# An antibody Fv and an RNase III domain-containing protein

The target is an RNase III domain-containing protein from Agaricineae, possibly a single domain of it.

Target sequence: MQRSVVALIHSRDFSFALPPLTQRAWPMLCDDLDRERLEFLGDALIGSAISEILFHCRPNEGPGFYTNARMVLVANSTFAHLMQKVGLFELCGTAKKAGDAFETVLAAFHHEFGPQAFQTYLRKSFSPLIESVGSACDRYQCV

Starting Fv, numbered sequentially along each chain: VH: QVQLQQSGPELVRPGVSVKISCKGSGYDLTNVFIHWVKQSHAESLEWIGVIAQRYNFSNYNQKFKDKATMTVDISSSTAYLELARLTSEDSAIYYCAREFGSSEDKYYWGQGTLVTVSS VL: DIVMTQTPKFLLVSAGDKVTITCKASQSIEDYLTWYQQKPGQSPKLLIYYTSFRAAGVPDRFTGSGYGTDFTFTISTVQAEDLAVYFCQQLESKPRTFGGGTKVEIK

The two are predicted to dock like this:
């Protein structure tokens, strides 16, 4: 499950972009005092949004699928690989910090543009990753 | 295969400085992360640091922070590594290497620049 | 700094042999490990990134595996052109430390 997600992130057929942000989000990526609060919020917001997407895309899965799929999709390592894909990984001192910065960015996006924009962004950006973690979320059943 | 062209070999005396260039053929280095690596012997590679002009960003291996200075000249799209107060321990091959997204080959290395410090 | 311990330091093998090289990290680097090949007189060339993904144009005989601290690089059927020094490098944290290298020679 995890290796298929990492393989997809680094394939030439996968594209990904961070959400649009104002310049104020950049200080938060550089260890702003508010970064840890935004990281905390982002962790919860992303987990909730991914859970809702899995619920709708994969209605016929067993109970272990949702837990395992979410664990991979919202893992700090998954976010760090996404940061590598967008070319911002090297701005962070460690892979852990790169994954944390992803959560901070998404929390800032949620704060600036609201929950509807946040959900729409995640649905579009994470759909290929969700497809990768499970064969039953094939292209014929997800919308 | 070389997409990064480095300056030629340097033979220098102890105590002087040297400046190595790294230029991408048909490619703008100001928008990428450029790494520098030292090879003292066939089996001794050391990471010196990384620079990205777009983000006004550089980060050095602590071991080299008093020895090495990385810069990028925007007008010529050329990365530079300057080595100060050279000693025989600085004799090595120095490489620049490019990193960008994972959709293709991530790391292209220059051909290397031999620096020989002769006492 | 994360110390990368690479073994063995030297291999003398025959064409067609299987080559196995290991790297051990002093702390977890998850999957952030890269393998390079450096042929005599050349700069290093990327073979494997993120533990197991082959770079473009790298033959199937080159494989990598591992996670956390223990990593393996394998050449399934070594060829004369594979004479080189092989290095691992961790990319989890800075400085981006290298293994000590493995020189592979062909009889």
């Amino acid at each position: 499950m995890q290796r298929s997600v990492v393989a997809l992130i680094h394939s030439r057929d996968f594209s990904f972009a961070l959400p649009p942000l104002t310049q104020r989000a950049w200080p938060m990526l550089c260890d702003d005092l508010d970064r840890e609060r935004l990281e905390f919020l982002g962790d919860a917001l992303i987990g909730s949004a991914i859970s809702e997407i899995l619920f709708h895309c994969r209605p016929n899965e067993g109970p272990g699928f949702y837990t395992n799929a979410r664990m991979v999709l919202v893992a700090n390592s998954t976010f760090a690989h996404l940061m590598q894909k967008v070319g911002l990984f090297e701005l962070c001192g460690t892979a852990k910090k790169a994954g944390d910065a992803f959560e901070t960015v998404l929390a800032a996006f949620h704060h600036e543009f609201g929950p509807q924009a946040f959900q729409t962004y995640l649905r579009k950006s994470f759909s290929p990753l969700i497809e990768s973690v499970g064969s039953a979320c094939d292209r014929y059943q997800c919308v | 295969q070389v997409q990064l062209q480095q300056s030629g070999p340097e033979l220098v005396r102890p105590g002087v400085s040297v400046k190595i260039s790294c230029k991408g053929s048909g490619y703008d280095l100001t928008n990428v992360f450029i790494h520098w690596v030292k090879q003292s012997h066939a089996e001794s590679l050391e990471w010196i640091g990384v620079i990205a002009q777009r983000y006004n960003f550089s980060n050095y291996n602590q071991k080299f922070k008093d020895k090495a200075t990385m810069t990028v000249d925007i007008s010529s799209s050329t990365a530079y590594l300057e080595l100060a107060r050279l000693t025989s321990e600085d004799s090595a091959i120095y490489y620049c290497a490019r990193e960008f997204g994972s959709s293709e080959d991530k790391y292209y290395w220059g051909q290397g620049t031999l620096v020989t410090v002769s006492s | 700094d994360i110390v990368m311990t690479q073994t063995p330091k030297f291999l003398l093998v025959s064409a067609g042999d299987k080559v196995t090289i290991t790297c051990k990290a002093s702390q977890s680097i998850e999957d952030y490990l890269t393998w390079y090949q450096q042929k005599p007189g050349q700069s290093p060339k990327l073979l494997i990134y993120y533990t197991s993904f082959r770079a473009a144009g790298v033959p199937d005989r080159f494989t990598g595996s591992g996670y956390g601290t223990d990593f393996t690089f394998t050449i399934s059927t070594v060829q004369a052109e594979d004479l080189a020094v092989y290095f691992c490098q961790q990319l989890e944290s800075k400085p981006r430390t290298f293994g000590g290298g493995t020189k592979v020679e062909i009889k």

All structures and binding effects here are computed, and only experiments could confirm them.

## The VH loops and their VL neighbours

We begin with VH Phe33→Tyr, VH Phe57→Ala and VL Tyr49→Leu. Binder residues carry a VH or VL label, and unlabelled ones belong to the target. Both phenylalanines rest against Glu90 and Leu91, while VL Tyr49 grazes His10.

Predicted affinity is lower, so the starting design remains the parent, our best so far. VH Tyr33 hydrogen-bonds to the Gly87 backbone and VH Lys106 to Gln84, but VL Leu49 has no lasting contact and Leu91 loses much of its aromatic cover. That lost cover may be the cost, though the mutations are not separated.

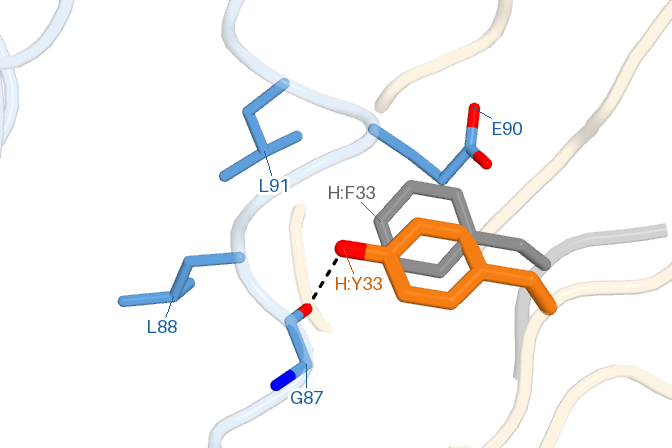
VH Phe33→Tyr near Gly87, Glu90 and Leu91, with the old side chain gray, the new one orange and target residues blue. The close-ups each come from a single predicted structure, whose polar contacts are dashed; some don't hold up in repeat predictions, and the text doesn't count them.

Now take VH Val50→Arg, at a position that just brushes Glu90. The mutation is predicted to be severely damaging, and we keep the parent. Pairing arginine with glutamate sounds attractive, but the mutant cannot be placed reliably on the target. Perhaps a long, charged side chain does not fit where the compact valine sits.

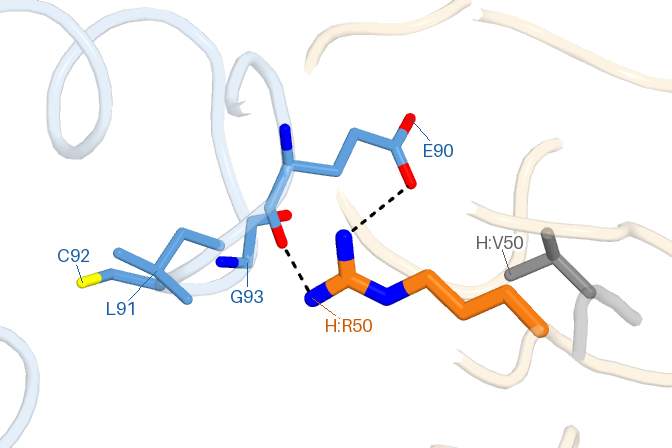
VH Val50→Arg beside Glu90, Leu91 and Gly93.

Next come VH Tyr55→Phe, VH Ser102→Gly and VL Ser52→Asp. The tyrosine lies against Leu88 and Leu91, VH Ser102 touches His10, and VL Ser52 hydrogen-bonds to Arg3.

The modelled interface improves, and this mutant becomes the parent. VH Phe55 keeps the leucine contacts, VH Gly102 only skims the surface, and VL Asp52 forms a salt bridge with Arg3. A greasier ring beside leucines and an acid beside arginine both make chemical sense, but we cannot divide the credit.

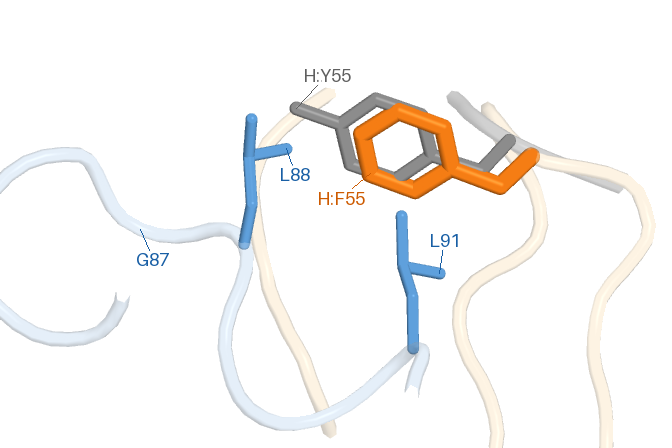
VH Tyr55→Phe with Gly87, Leu88 and Leu91.

## The VL contact surface

VL Tyr32→Phe removes a hydroxyl. In the parent, this tyrosine hydrogen-bonds to the Ser77 backbone and nestles against His81, Phe89 and Ala95.

The mutation is predicted to be advantageous, and we carry it forward. The ring keeps its packing partners, and neighbouring VL Asp31 gains a hydrogen bond to Gln2. A buried hydroxyl must give up its water, and the bond to Ser77 may not have repaid that cost.

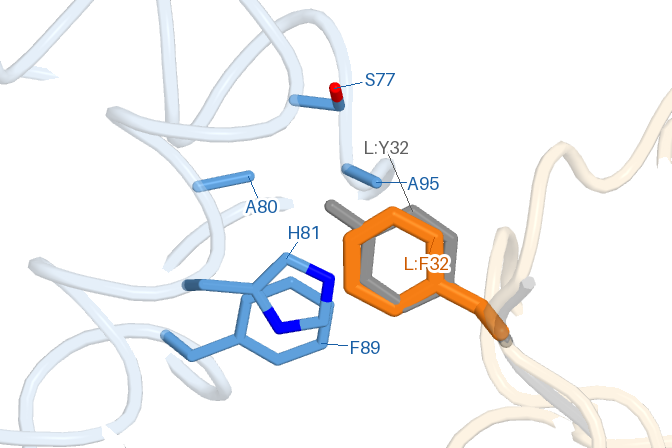
VL Tyr32→Phe among Ser77, His81, Phe89 and Ala95.

VL Phe53→Tyr makes the opposite exchange, on a ring lying across Arg3, Val6 and Ala7. Here the modelled interface deteriorates, so the phenylalanine stays. The tyrosine retains those contacts and adds hydrogen bonds to Arg3 and to the backbone of Arg3 and Ala7. The contacts therefore do not explain the decline, although this largely nonpolar patch may be a costly place for a hydroxyl.

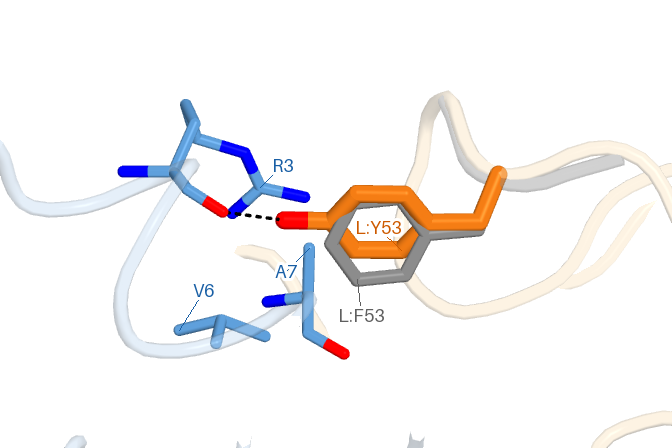
VL Phe53→Tyr against Arg3, Val6 and Ala7.

In CDR-L3 we combine VL Leu91→Thr, VL Glu92→Tyr and VL Lys94→Gln. The leucine grazes Phe89, and the glutamate touches Ala95 and pairs with it backbone to backbone. The lysine pairs likewise with Gly93 and bonds to the Glu90 backbone.

Predicted affinity is higher, and all three mutations enter the parent. The backbone bonds survive, and VL Thr91 remains peripheral. VL Tyr92 sits against Ala95, while VL Gln94 adds a hydrogen bond to the Glu90 side chain and closer contact with Gly93. A snugger loop may explain the gain, but no mutation is tested alone.

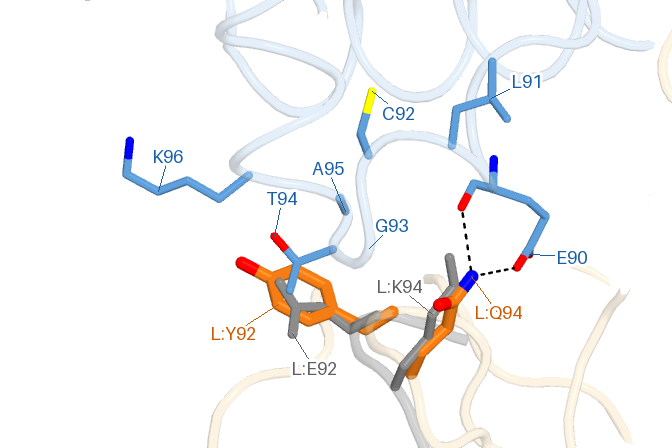
VL Glu92→Tyr and VL Lys94→Gln along the target stretch from Glu90 to Lys96.

Consider VL Glu30→Phe, VL Phe32→His and VL Phe53→Ala. The glutamate hardly reaches Ser77. VL Phe32 meets His81, Phe89 and Ala95, and VL Phe53 covers Arg3, Val6 and Ala7.

This set is predicted to be damaging and is dropped. VL Phe30 gains little, VL His32 loses His81, and VL Ala53 makes no persistent contact. The bond from VL Asp31 to Gln2 also goes. Reduced nonpolar packing is a plausible cause.

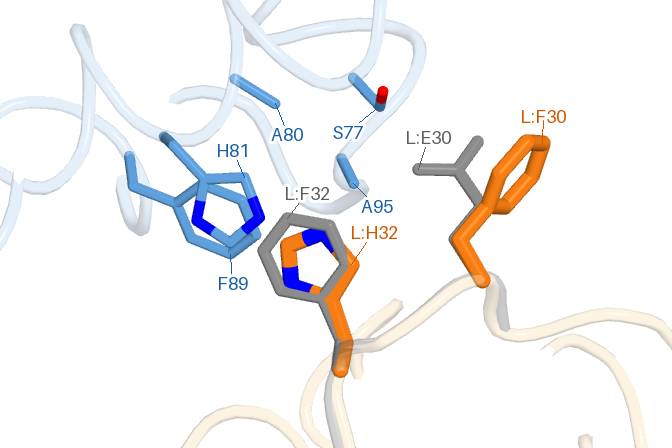
VL Phe32→His and VL Glu30→Phe near Ser77, His81, Phe89 and Ala95.

## Around Gly87 and Glu90

We revisit VH Phe33→Tyr, now with VH Ser103→Tyr and VL Ser93→Ala. The original residues respectively touch Glu90 and Leu91, make a backbone hydrogen bond with Lys85, and lean on Thr94.

Predicted affinity is essentially unchanged, so the parent stands. VH Tyr33 again trades Leu91 for a bond to the Gly87 backbone. VH Tyr103 loses the Lys85 bond, VL Ala93 keeps Thr94, and VL Gln94 loosens against Gly93. This suggests that the earlier decline with VH Tyr33 owed more to its companion mutations.

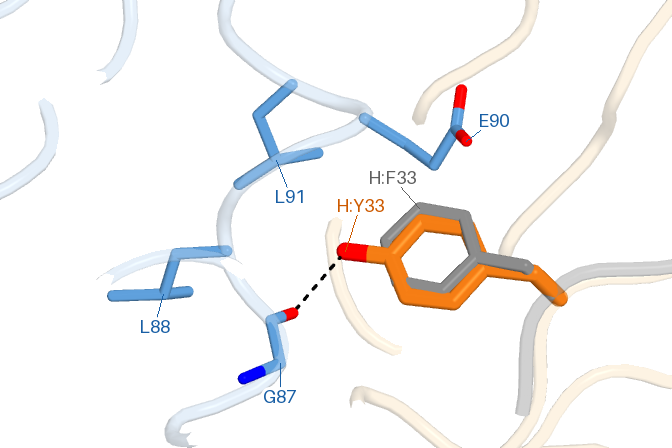
VH Phe33→Tyr beside Gly87, Leu88, Glu90 and Leu91.

The next mutant carries VH Gly101→Glu, VL Phe53→Ile and VL Gln94→Arg. The glycine pairs with the Gly87 backbone, the phenylalanine covers Arg3, Val6 and Ala7, and the glutamine bonds to Glu90 and Gly93.

The combination is predicted to be tolerated, without displacing the parent. VL Arg94 forms a salt bridge with Glu90 and keeps its backbone bonds, while VL Ile53 shifts to Val6, Ala7 and His10. VH Val50 moves closer to Glu90 as VH Phe57 leaves it. The Gly87 bond and the VL Asp31 bond to Gln2 disappear, so gains and losses may cancel.

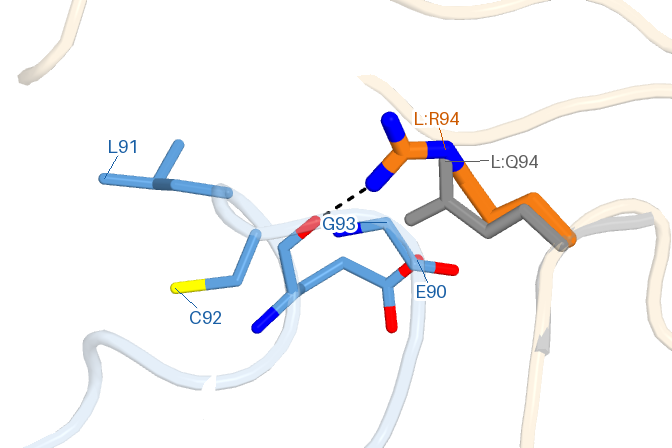
VL Gln94→Arg with Glu90, Leu91 and Gly93.

## The N-terminal helix and His81

Here we try VH Ser103→Tyr, VL Glu30→Asp and VL Phe53→Leu. The serine holds its backbone bond with Lys85, the glutamate skims Ser77, and the ring lies on Arg3, Val6 and Ala7.

The modelled interface holds level, and we retain the parent. VH Tyr103 loses contact, and VL Asp31 lets go of Gln2. However, VL Asp30 settles against Ser77, VL Phe32 reaches Ala80, and VL Leu53 meets Ala7 and His10. A sizeable aliphatic side chain can apparently stand in for the ring.

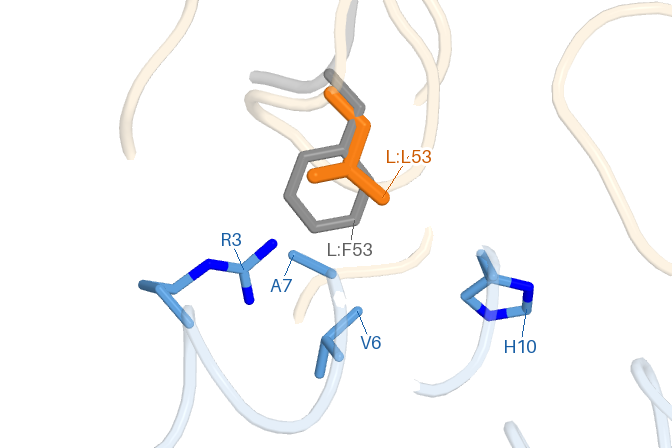
VL Phe53→Leu near Arg3, Val6, Ala7 and His10.

VL Asp31→Gln alters a residue that forms a salt bridge with Arg3 and hydrogen-bonds to Gln2 and His81. Predicted affinity is lower, and the aspartate stays.

Glutamine makes only glancing contact with Gln2. VL Tyr50 also rearranges, gaining Val6 and a bond to His81 but losing His10 and its backbone bond with Arg3. The short, charged aspartate seems to link the target's helices in a way that a longer, neutral amide cannot.

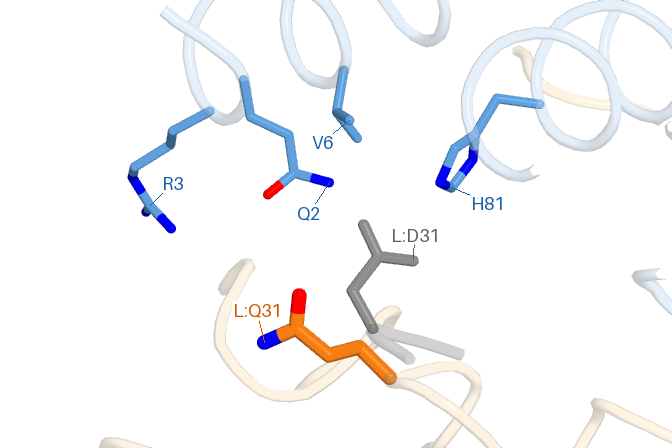
VL Asp31→Gln among Gln2, Arg3, Val6 and His81.

Now combine VH Gly102→Arg, VL Asp31→Tyr and VL Phe32→Met. The glycine brushes Gln84 and Lys85, the aspartate engages Gln2, Arg3 and His81, and the ring meets His81, Phe89 and Ala95.

The modelled interface deteriorates sharply, and the mutant is discarded. With no trustworthy bound arrangement, we cannot read new contacts. Losing the aspartate probably contributes, given the glutamine result, but either other mutation could add to it.

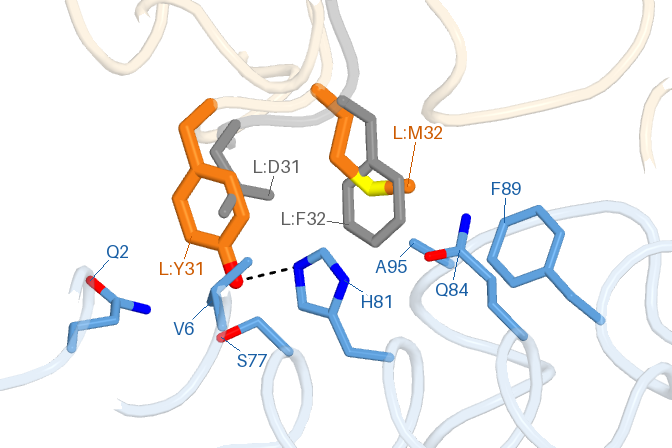
VL Phe32→Met and VL Asp31→Tyr near Gln2, His81, Phe89 and Ala95.

## CDR-L3 and the VH contacts

Take VL Asp52→Asn, VL Tyr92→Arg and VL Arg96→Leu. The aspartate and arginine form salt bridges with Arg3 and Glu90 respectively, and the tyrosine pairs with the Ala95 backbone.

These mutations are predicted to be tolerated, leaving the parent in place. VL Asn52 still hydrogen-bonds to Arg3, and VL Arg92 preserves the Ala95 contacts. VL Leu96 disengages, and VL Gln94 loses its bond to the Glu90 side chain. These salt bridges look dispensable in this combination, perhaps because water competes well for the charges.

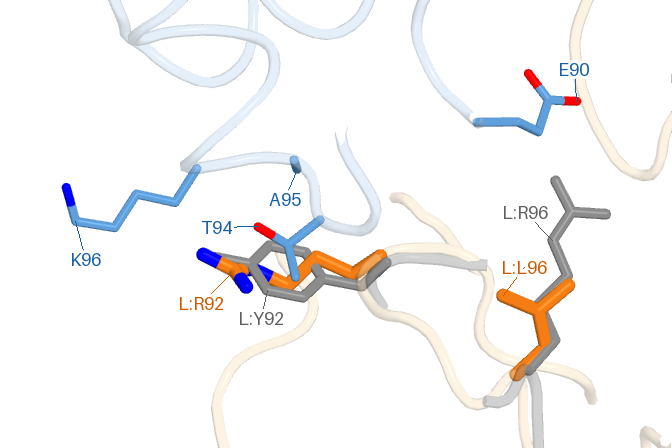
VL Tyr92→Arg and VL Arg96→Leu near Glu90, Thr94, Ala95 and Lys96.

Next are VH Gly101→Ser, VH Gly102→Glu and VL Tyr92→Phe. The first glycine bonds to Gly87, the second skims Gln84 and Lys85, and the tyrosine lies along Ala95.

Predicted affinity stays about the same, as does the parent. VH Ser101 loses contact, VH Glu102 grazes Arg12, and VL Phe92 keeps the Ala95 interactions. Every residue tried at VL position 92 makes that backbone bond, as we might expect of a main-chain contact.

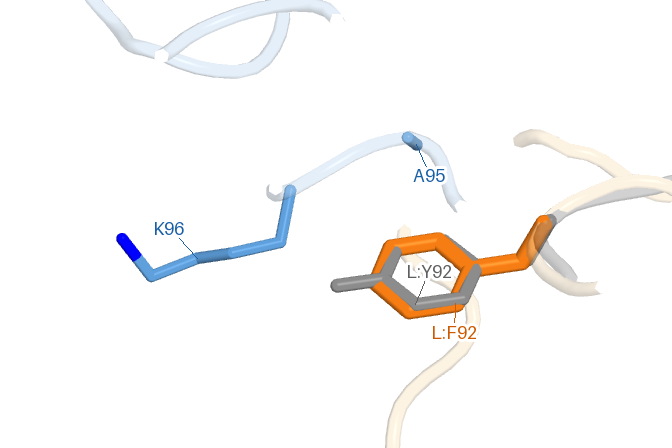
VL Tyr92→Phe beside Ala95 and Lys96.

We then pair the reversion VH Phe55→Tyr with VH Gly101→Phe and VL Phe53→Met. The parent residues respectively contact Leu88 and Leu91, the Gly87 backbone, and Arg3, Val6 and Ala7.

The modelled interface is comparable, and nothing is carried forward. VH Tyr55 keeps the leucines and bonds to the Gly87 backbone, while VH Phe101 replaces its bond to Gly87 with packing. VL Met53 covers Val6 and Ala7, and VL Phe32 reaches Ala80. Either aromatic residue seems workable at VH position 55.

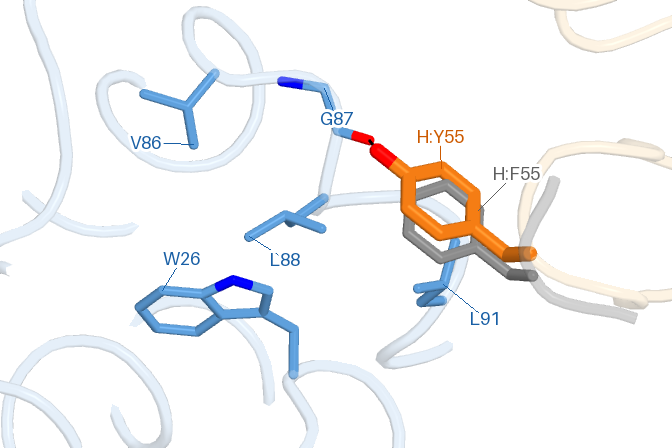
VH Phe55→Tyr near Gly87, Leu88 and Leu91.

VH Glu99→Asp shortens an acid that hydrogen-bonds to Gln84 and sits near the like-charged Glu90. The mutation is predicted to be tolerated but brings no gain, so we keep the glutamate. Aspartate loses the Gln84 bond and remains close to Glu90, suggesting that the bond contributes little.

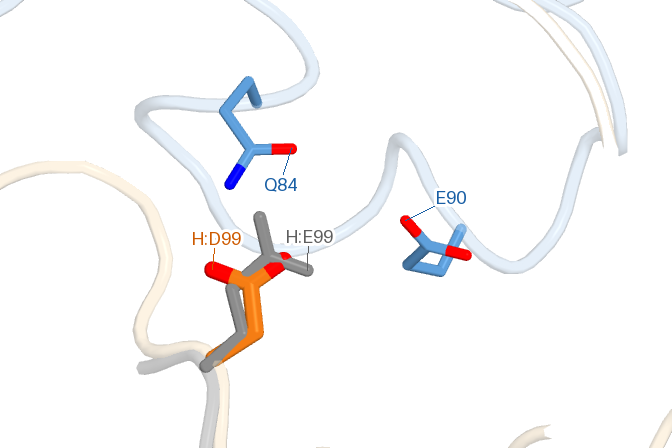
VH Glu99→Asp with Gln84 and Glu90.

## The whole interface

The best design carries VH Tyr55→Phe and Ser102→Gly, together with VL Tyr32→Phe, Ser52→Asp, Leu91→Thr, Glu92→Tyr and Lys94→Gln. Its predicted affinity is much higher than the starting design's, and its interface is modelled with confidence.

Final sequence: VH: QVQLQQSGPELVRPGVSVKISCKGSGYDLTNVFIHWVKQSHAESLEWIGVIAQRFNFSNYNQKFKDKATMTVDISSSTAYLELARLTSEDSAIYYCAREFGGSEDKYYWGQGTLVTVSS VL: DIVMTQTPKFLLVSAGDKVTITCKASQSIEDFLTWYQQKPGQSPKLLIYYTDFRAAGVPDRFTGSGYGTDFTFTISTVQAEDLAVYFCQQTYSQPRTFGGGTKVEIK

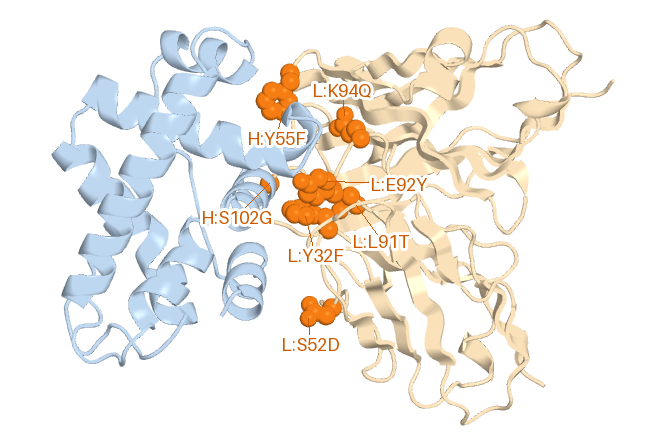
The final complex, with the target pale blue, the binder pale orange and side chains that differ from the start as orange spheres.

So what does this target want? The predictions favor aspartate at VL 31, linking Gln2, Arg3 and His81, and phenylalanine at VL 32, against His81, Phe89 and Ala95. Beside them, VL Tyr50 spans Arg3, His10 and His81, though it is never varied. VL 53 suits a substantial nonpolar side chain, and VL 52 a hydrogen-bond partner for Arg3.

Around Leu88, Glu90 and Leu91, the predictions favor keeping aromatic rings at VH 33, 55 and 57. VL 92 and 94 should preserve their backbone pairing with Ala95 and Gly93, which several side chains allow.

They argue against arginine at VH 50, tyrosine at VL 32 or 53, and giving up VL Asp31. Shrinking VH 57 or VL 53 to alanine also looks risky, though each is tested only in combination. On this modelled surface, an extra hydrogen bond or salt bridge does not reliably pay.